Mutating a nanobody against a LysR family substrate-binding protein

The starting design is a nanobody that sits side-on against its target, a LysR family transcriptional regulator substrate-binding protein from Lactobacillus delbrueckii. All structures and binding outcomes here are computational estimates, and none has been measured. Numbering runs sequentially along each chain, not by an antibody scheme.

Target: MQRYQYVLVVAEDSPLAQLDEIRIAQIKDTPLIMRHKHFLSRTSLDRLFAKTGFQPTKKLIVDNIDATLQLVRQGMGVSYLMDIAVENVPGIKAIPLVPSQRSYCYSSLGIRENFIPNEVQKQYLEILKKNQDLN

Starting nanobody: QVQLQESGGGVVGPGGSLRLACAFSGRADKFVRSAWFRQTPGEERDFVAAIMSNVWPFSYGDFVEGRFTITRDNAKNTVNLQMNFLKPEDTADYYCAAHRYGWMLIAEYYWGQGTQVTVSS

A model of the two together, with the target as the first chain:
């Protein structure tokens, strides 16, 4: 069982990169780069919005992780991803949320044989598999 | 105080081509980071393409599938999007976006007014 934490990812030259932890409302004026509604990271983020009442002023939808990281690295916005997705990514800094706003994903190394992933789950498993290969 | 103006939108048949341009003015300069997004009514803005400032790699949304090309013309201070093999699902308002760090490293985000692309079936 591996635990993955959702974190805010920013460009390393961003003023936000100096923070040890962040409240989601601190990004109110920063574009938030997000996945489509079918992705687990988006579901976790939407729960955070419901819990805190926070809504970003600008939402930008990106349909792949590599483009997401490139846009973050350029400073075009910030994103909300699992920590494993950004491990050892140059030009990016991962900032944990304050404890009351943290969210985690738990994953088994094995997938049950009768499990048939949907498109959101396929993207999720591919990210985990890719990052495990990089480790 | 970067001002962005998109142009080049219009109506085209399926399989057609359009070239969008984003002109920068005001405090715009050659280190401004830029991208194209698109939006249909009631939806969120989708990423189309960006020019990466540090190594000139191009980044595209997966839906582009090699049909679009982003380029930068530093002499004209424009960022262009060549769109080929257009499909009806490419119908949207296309927005140019830019980012820079301004005074005291405060992030500055800029958007144009958009240019409409319609691909009629």
């Amino acid at each position: 069982m591996q635990r993955y934490q959702y974190v805010l990812v920013v460009a390393e030259d961003s003023p936000l990169a100096q923070l040890d932890e962040i409240r989601i409302a601190q990004i109110k004026d920063t574009p938030l780069i997000m996945r489509h509604k079918h992705f687990l990271s988006r579901t976790s983020l939407d729960r955070l919005f419901a819990k805190t009442g926070f809504q970003p002023t600008k939402k930008l939808i990106v349909d792949n992780i590599d483009a997401t990281l490139q846009l973050v690295r350029q400073g075009m916005g910030v994103s909300y991803l699992m920590d494993i997705a950004v491990e050892n990514v140059p030009g990016i800094k991962a900032i944990p949320l304050v404890p009351s706003q943290r969210s985690y994903c738990y994953s088994s190394l094995g997938i049950r044989e009768n499990f048939i992933p949907n498109e959101v789950q396929k993207q999720y498993l591919e990210i985990l598999k890719k990052n495990q290969d990089l480790n | 105080q970067v001002q962005l103006q998109e142009s080049g939108g219009g109506v085209v048949g399926p399989g057609g081509s359009l070239r969008l341009a984003c002109a920068f003015s005001g405090r715009a300069d050659k280190f401004v980071r830029s991208a194209w997004f698109r939006q249909t009514p009631g939806e969120e803005r989708d990423f189309v393409a960006a020019i990466m400032s540090n190594v000139w790699p191009f980044s595209y949304g997966d839906f582009v599938e090699g049909r679009f090309t982003i380029t930068r013309d530093n002499a004209k201070n424009t960022v262009n999007l060549q769109m080929n093999f257009l499909k009806p699902e490419d119908t949207a308002d296309y927005y140019c976006a830019a980012h820079r760090y301004g005074w005291m490293l405060i992030a500055e985000y800029y958007w144009g007014q958009g240019t409409q692309v319609t691909v009629s079936s």

Framework residues R45 and F47 form backbone hydrogen bonds with the target's strand at I61, and F47 rests against target V62, A67 and L71. The nanobody's F37 and W111 cover target L60, while its E44 forms salt bridges with target R42 and K59. Among the loops, CDR1 and CDR2 reach the target's helix around Q74, and CDR3 meets target G75 and M76. Each step mutates the template, meaning the best design so far.

The first step, R33→S + A35→M, weakens predicted affinity. In the template, R33 lies against target Q74 and hydrogen-bonds to its backbone, while A35 grazes target M76. The variant has no reliable pose. Serine may be too short, or methionine too bulky, but the two cannot be separated, and the starting design remains the template.

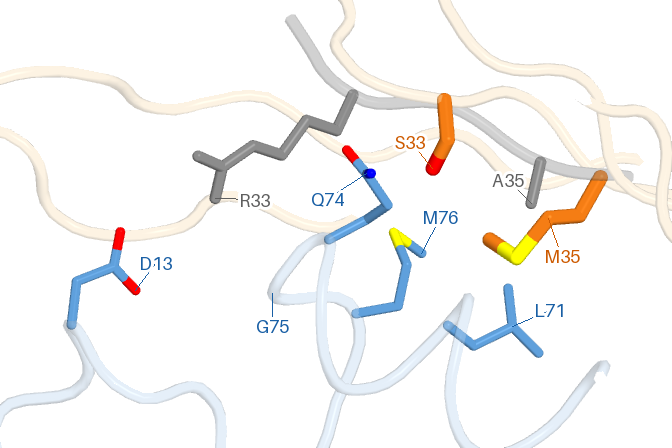
R33→S + A35→M near target L71, Q74 and M76, with old side chains gray, new ones orange and target residues blue. The close-ups each come from a single predicted structure, whose polar contacts are dashed; the text goes by what most predictions agree on, which may be fewer bonds.

The V32→R variant is modelled as about equal to the template. Neither valine nor arginine at this CDR1 position makes lasting contact with the target, so the added charge has no evident partner. The mutation is not kept.

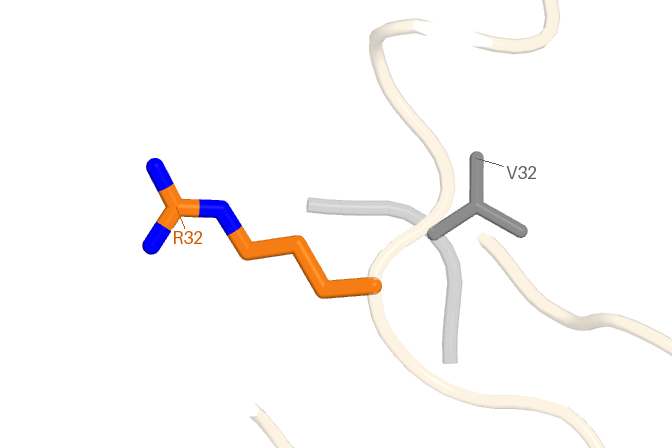
V32→R, with no target residue close enough to draw.

I106→P likely leaves complex formation unaffected. Proline restricts the backbone, but this CDR3 position stays clear of the target with either residue, and the loop seems to tolerate it. The template is unchanged.

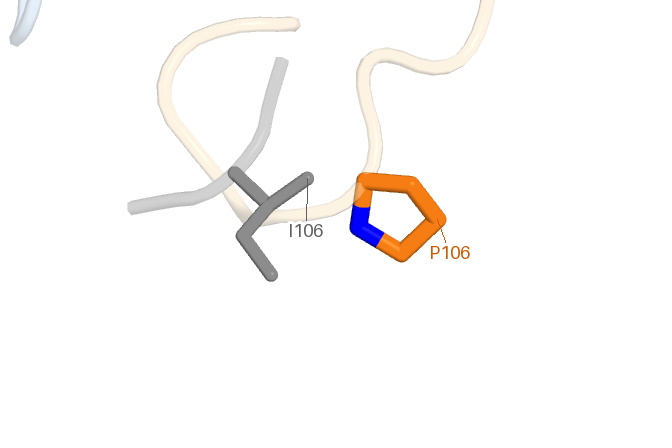
I106→P, with no target residue near enough to show.

With M52→A + F58→D, predicted affinity increases. Shortening M52 removes its packing against target Q70 and Q74, and CDR2 position 58 has no consistent contact before or after. Meanwhile the nanobody's W56 settles against target Q70 and P90. The loop may fit the helix better, though neither mutation can take the credit alone. Both enter the template.

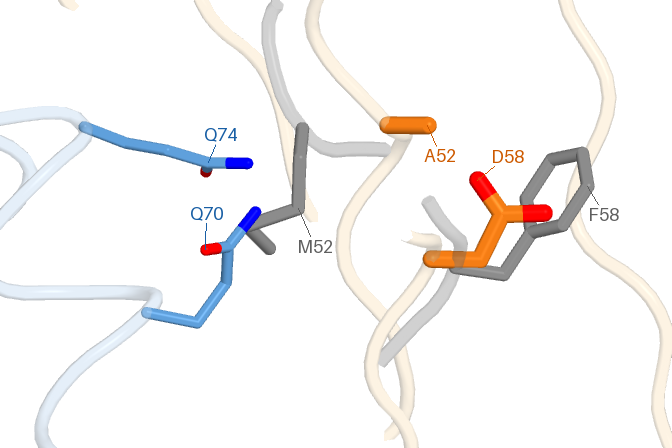
M52→A + F58→D, with target Q70 and Q74.

The complex with R33→E + Y109→R is predicted to be far weaker. The template's R33 leans on target Q74, and its Y109 covers target P31 and M76 while hydrogen-bonding to the backbone of G75. No dependable pose emerges for the variant. Reversing one charge and placing another beside a nonpolar patch could each be costly, and the pair is discarded.

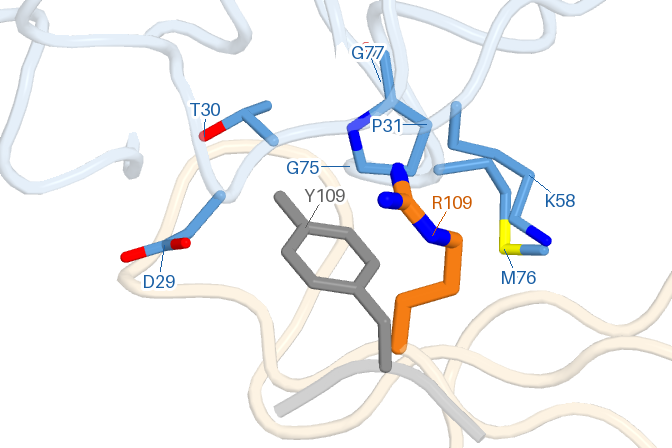
Y109→R laid onto the earlier design's pose, near target P31, G75 and M76.

Y109→N improves computed affinity. The tyrosine's contacts give way to a hydrogen bond from asparagine to the backbone of target M76, and the nanobody's A35 now packs against that methionine. The aromatic ring is thus dispensable, and a compact amide probably lets the surfaces meet more snugly. N109 is carried forward.

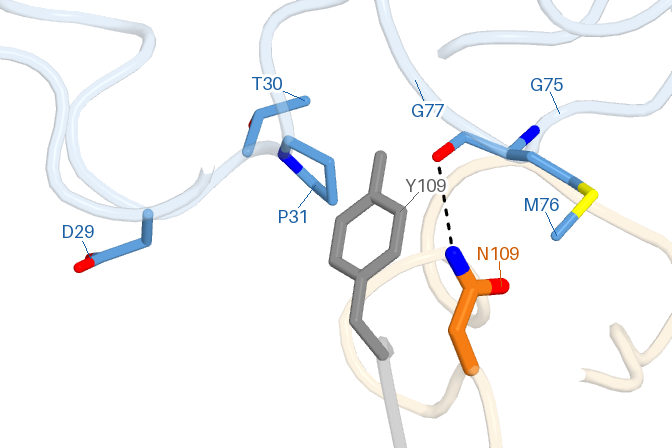
Y109→N, with target P31, G75 and M76.

Built from that template, R33→L + Y101→R is predicted to be a much stronger binder. Where R33 touched only target Q74, leucine nestles among L71, Q74 and M76, a largely nonpolar patch that suits a hydrocarbon side chain. In CDR3, Y101 had no stable contact, whereas arginine forms a salt bridge with target D13, hydrogen-bonds to the backbone of R73 and lies against Q74. The nanobody's F37 replaces A35 against target M76, and its N54 gains a hydrogen bond to Q74. Either mutation or both could account for the gain, and both are kept.

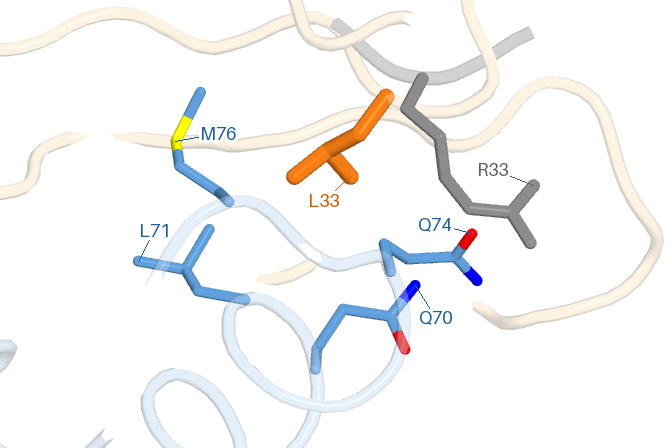
R33→L beside target Q70, L71, Q74 and M76.

L105→V likely makes little difference to complex formation. Neither side chain at this CDR3 position holds a contact with the target, so there is little packing to lose by shortening it. The template keeps leucine.

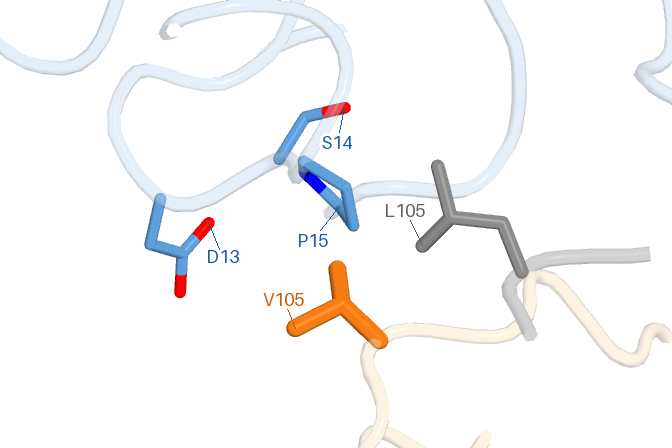
L105→V near target D13, S14 and P15, with the old binder laid onto the new pose.

With L33→P, affinity is expected to fall sharply. Proline makes none of leucine's contacts with target L71, Q74 and M76. Packing also disappears between the nanobody's F37, E44 and D46 and target M76, K59 and I61, respectively, although its I51 gains a backbone hydrogen bond to target Q74. Proline probably both empties the patch and distorts the backbone. L33 stays.

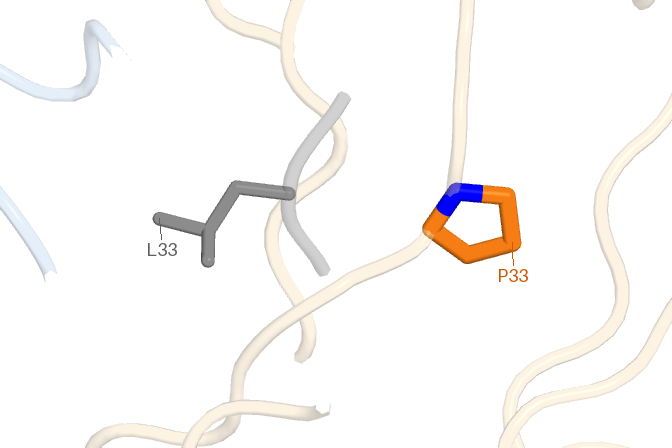
L33→P, with the old binder laid onto the new pose and no target residue close enough to draw.

The complex with S59→L + A97→S is modelled as far less tight than the template's. The small CDR2 serine sits against target A67, whereas leucine reaches Q70 and L71. Position 97 only brushes target M76 either way. The nanobody's L105 gains contact with target D13, but its N54 loses the bond to Q74 and its W56 leaves P90. Leucine may push CDR2 out of place, though S97 could also contribute. Neither is kept.

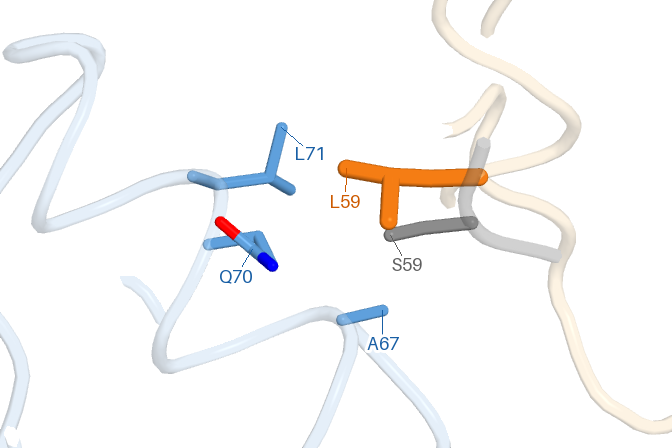
S59→L beside target A67, Q70 and L71.

A52→E + W103→F weakens predicted affinity. Alanine hardly reaches the helix, while glutamate hydrogen-bonds to target Q70 and Q74 and forms a salt bridge with R73. The nanobody's S59 also bonds to Q70. However, its N54 loses target Q74, its W56 loses Q70 and P90, and F103 lacks tryptophan's faint touch on target P15. The new polar bonds may not repay the cost of taking a charge out of water and displacing neighbors. The template stands.

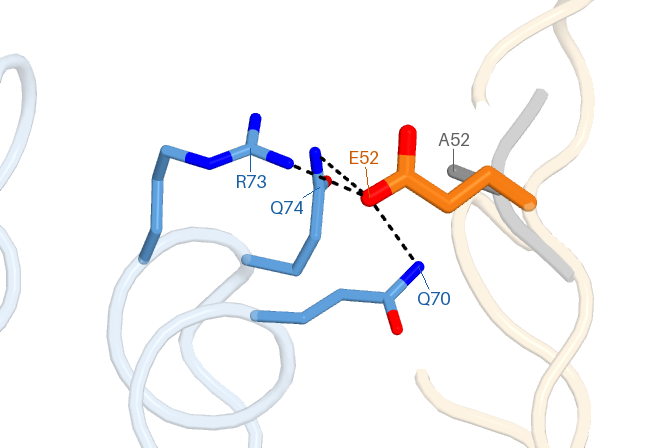
A52→E with target Q70, R73 and Q74.

Made on the current template, V32→R is predicted to be the stronger binder. Valine only skims target Q74, but arginine now forms a salt bridge with target D13, while the nanobody's D46 loses its packing on target I61. The same mutation was neutral earlier, so the intervening changes have presumably brought D13 within reach. R32 joins the template.

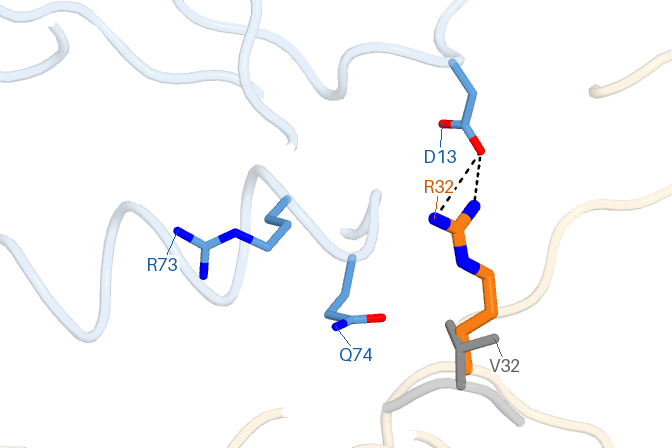
V32→R with target D13, R73 and Q74.

P57→K likely leaves complex formation about the same. Proline in CDR2 grazes target Q70, and lysine finds no partner. The neighboring W56 loses target Q70, R73 and P90, while the nanobody's D46, A52 and W111 gain packing on target I61, Q74 and M76, respectively. These shifts may cancel out, and P57 is retained.

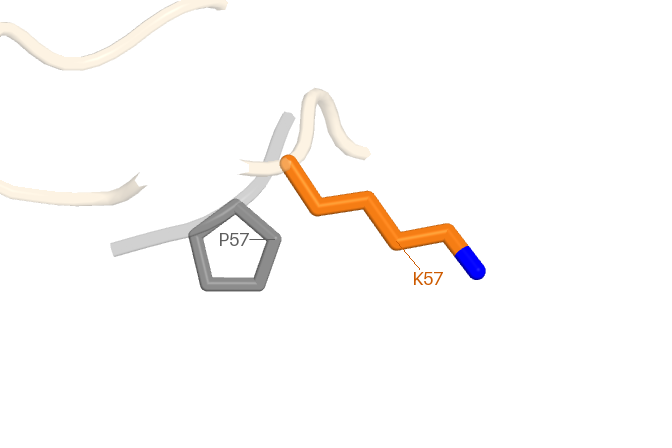
P57→K, with no target residue within drawing range.

With W56→F, predicted affinity stays put. The smaller ring still lies against target Q70 and R73 but misses P90, and the nanobody's D46 regains target I61. Either aromatic residue appears adequate on this part of the helix. The template keeps tryptophan.

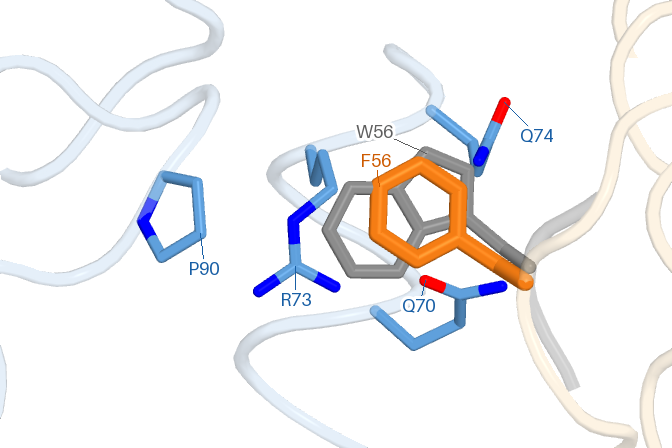
W56→F with target Q70, R73, Q74 and P90.

The complex with A50→W + N109→V is predicted to be much weaker. In the template, A50 just reaches target L71, and N109 both touches target M76 and hydrogen-bonds to its backbone. The variant cannot be placed with confidence. Tryptophan may be too large for the space, and valine's side chain cannot form a hydrogen bond, but their shares of the loss are unknown. Both are dropped.

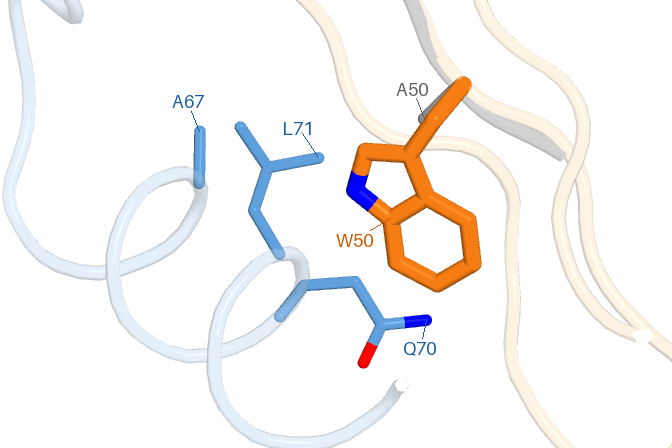
A50→W laid onto the earlier design's pose, near target A67, Q70 and L71.

W56→D + H99→T lowers computed affinity. Aspartate loses all of tryptophan's packing on target Q70, R73 and P90. Threonine touches target Q74 and M76 but lacks histidine's hydrogen bonds to the backbone of Q74 and G75. The nanobody's R32, L33 and D46 pick up packing, yet L33 and F37 lose target M76, and N54 loses its bond to Q74. Weaker anchoring around the end of the helix is a plausible cause, and the template is unchanged.

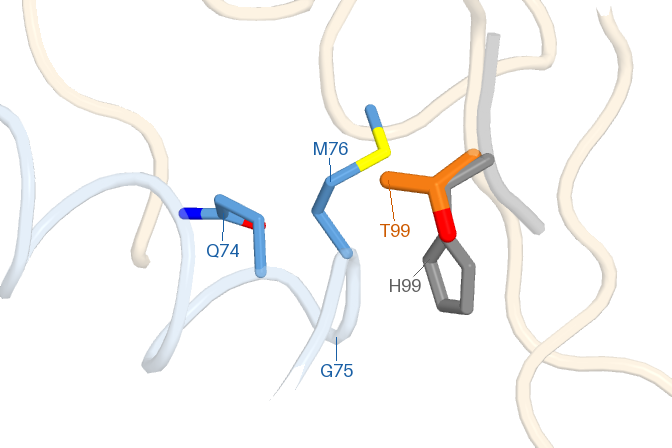
H99→T beside target Q74, G75 and M76.

The best design overall carries V32→R + R33→L + M52→A + F58→D + Y101→R + Y109→N. It has a confidently modelled interface and is predicted to bind far more strongly than the starting design.

Final nanobody: QVQLQESGGGVVGPGGSLRLACAFSGRADKFRLSAWFRQTPGEERDFVAAIASNVWPDSYGDFVEGRFTITRDNAKNTVNLQMNFLKPEDTADYYCAAHRRGWMLIAENYWGQGTQVTVSS

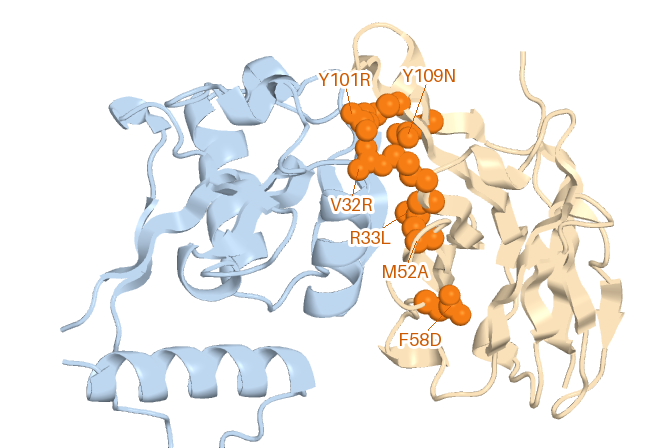
The final complex, with the target pale blue, the nanobody pale orange and side chains that differ from the start as orange spheres.

The predictions favor a nanobody that keeps its framework against the target's strand, with R45 and F47 pairing with target I61 and the aromatic F37, F47 and W111 covering the nonpolar surface around target L60, V62 and L71. The nanobody's Y60, D62 and F63 add hydrogen bonds to target D63 and N64. These framework residues were never varied, so their importance is inferred from contacts alone.

In the loops, the predictions favor leucine at 33 against target L71, Q74 and M76, arginines at 32 and 101 for target D13, and histidine at 99 and asparagine at 109 to hydrogen-bond to the target backbone from Q74 to M76. Along the helix, they favor small residues at 50, 52 and 59 and an aromatic ring at 56. The clearest thing to avoid is proline at 33. Bulk at 50 or 59, acidic residues at 33, 52 or 56, and arginine or valine at 109 also accompany predicted losses, though each was tried only alongside another mutation.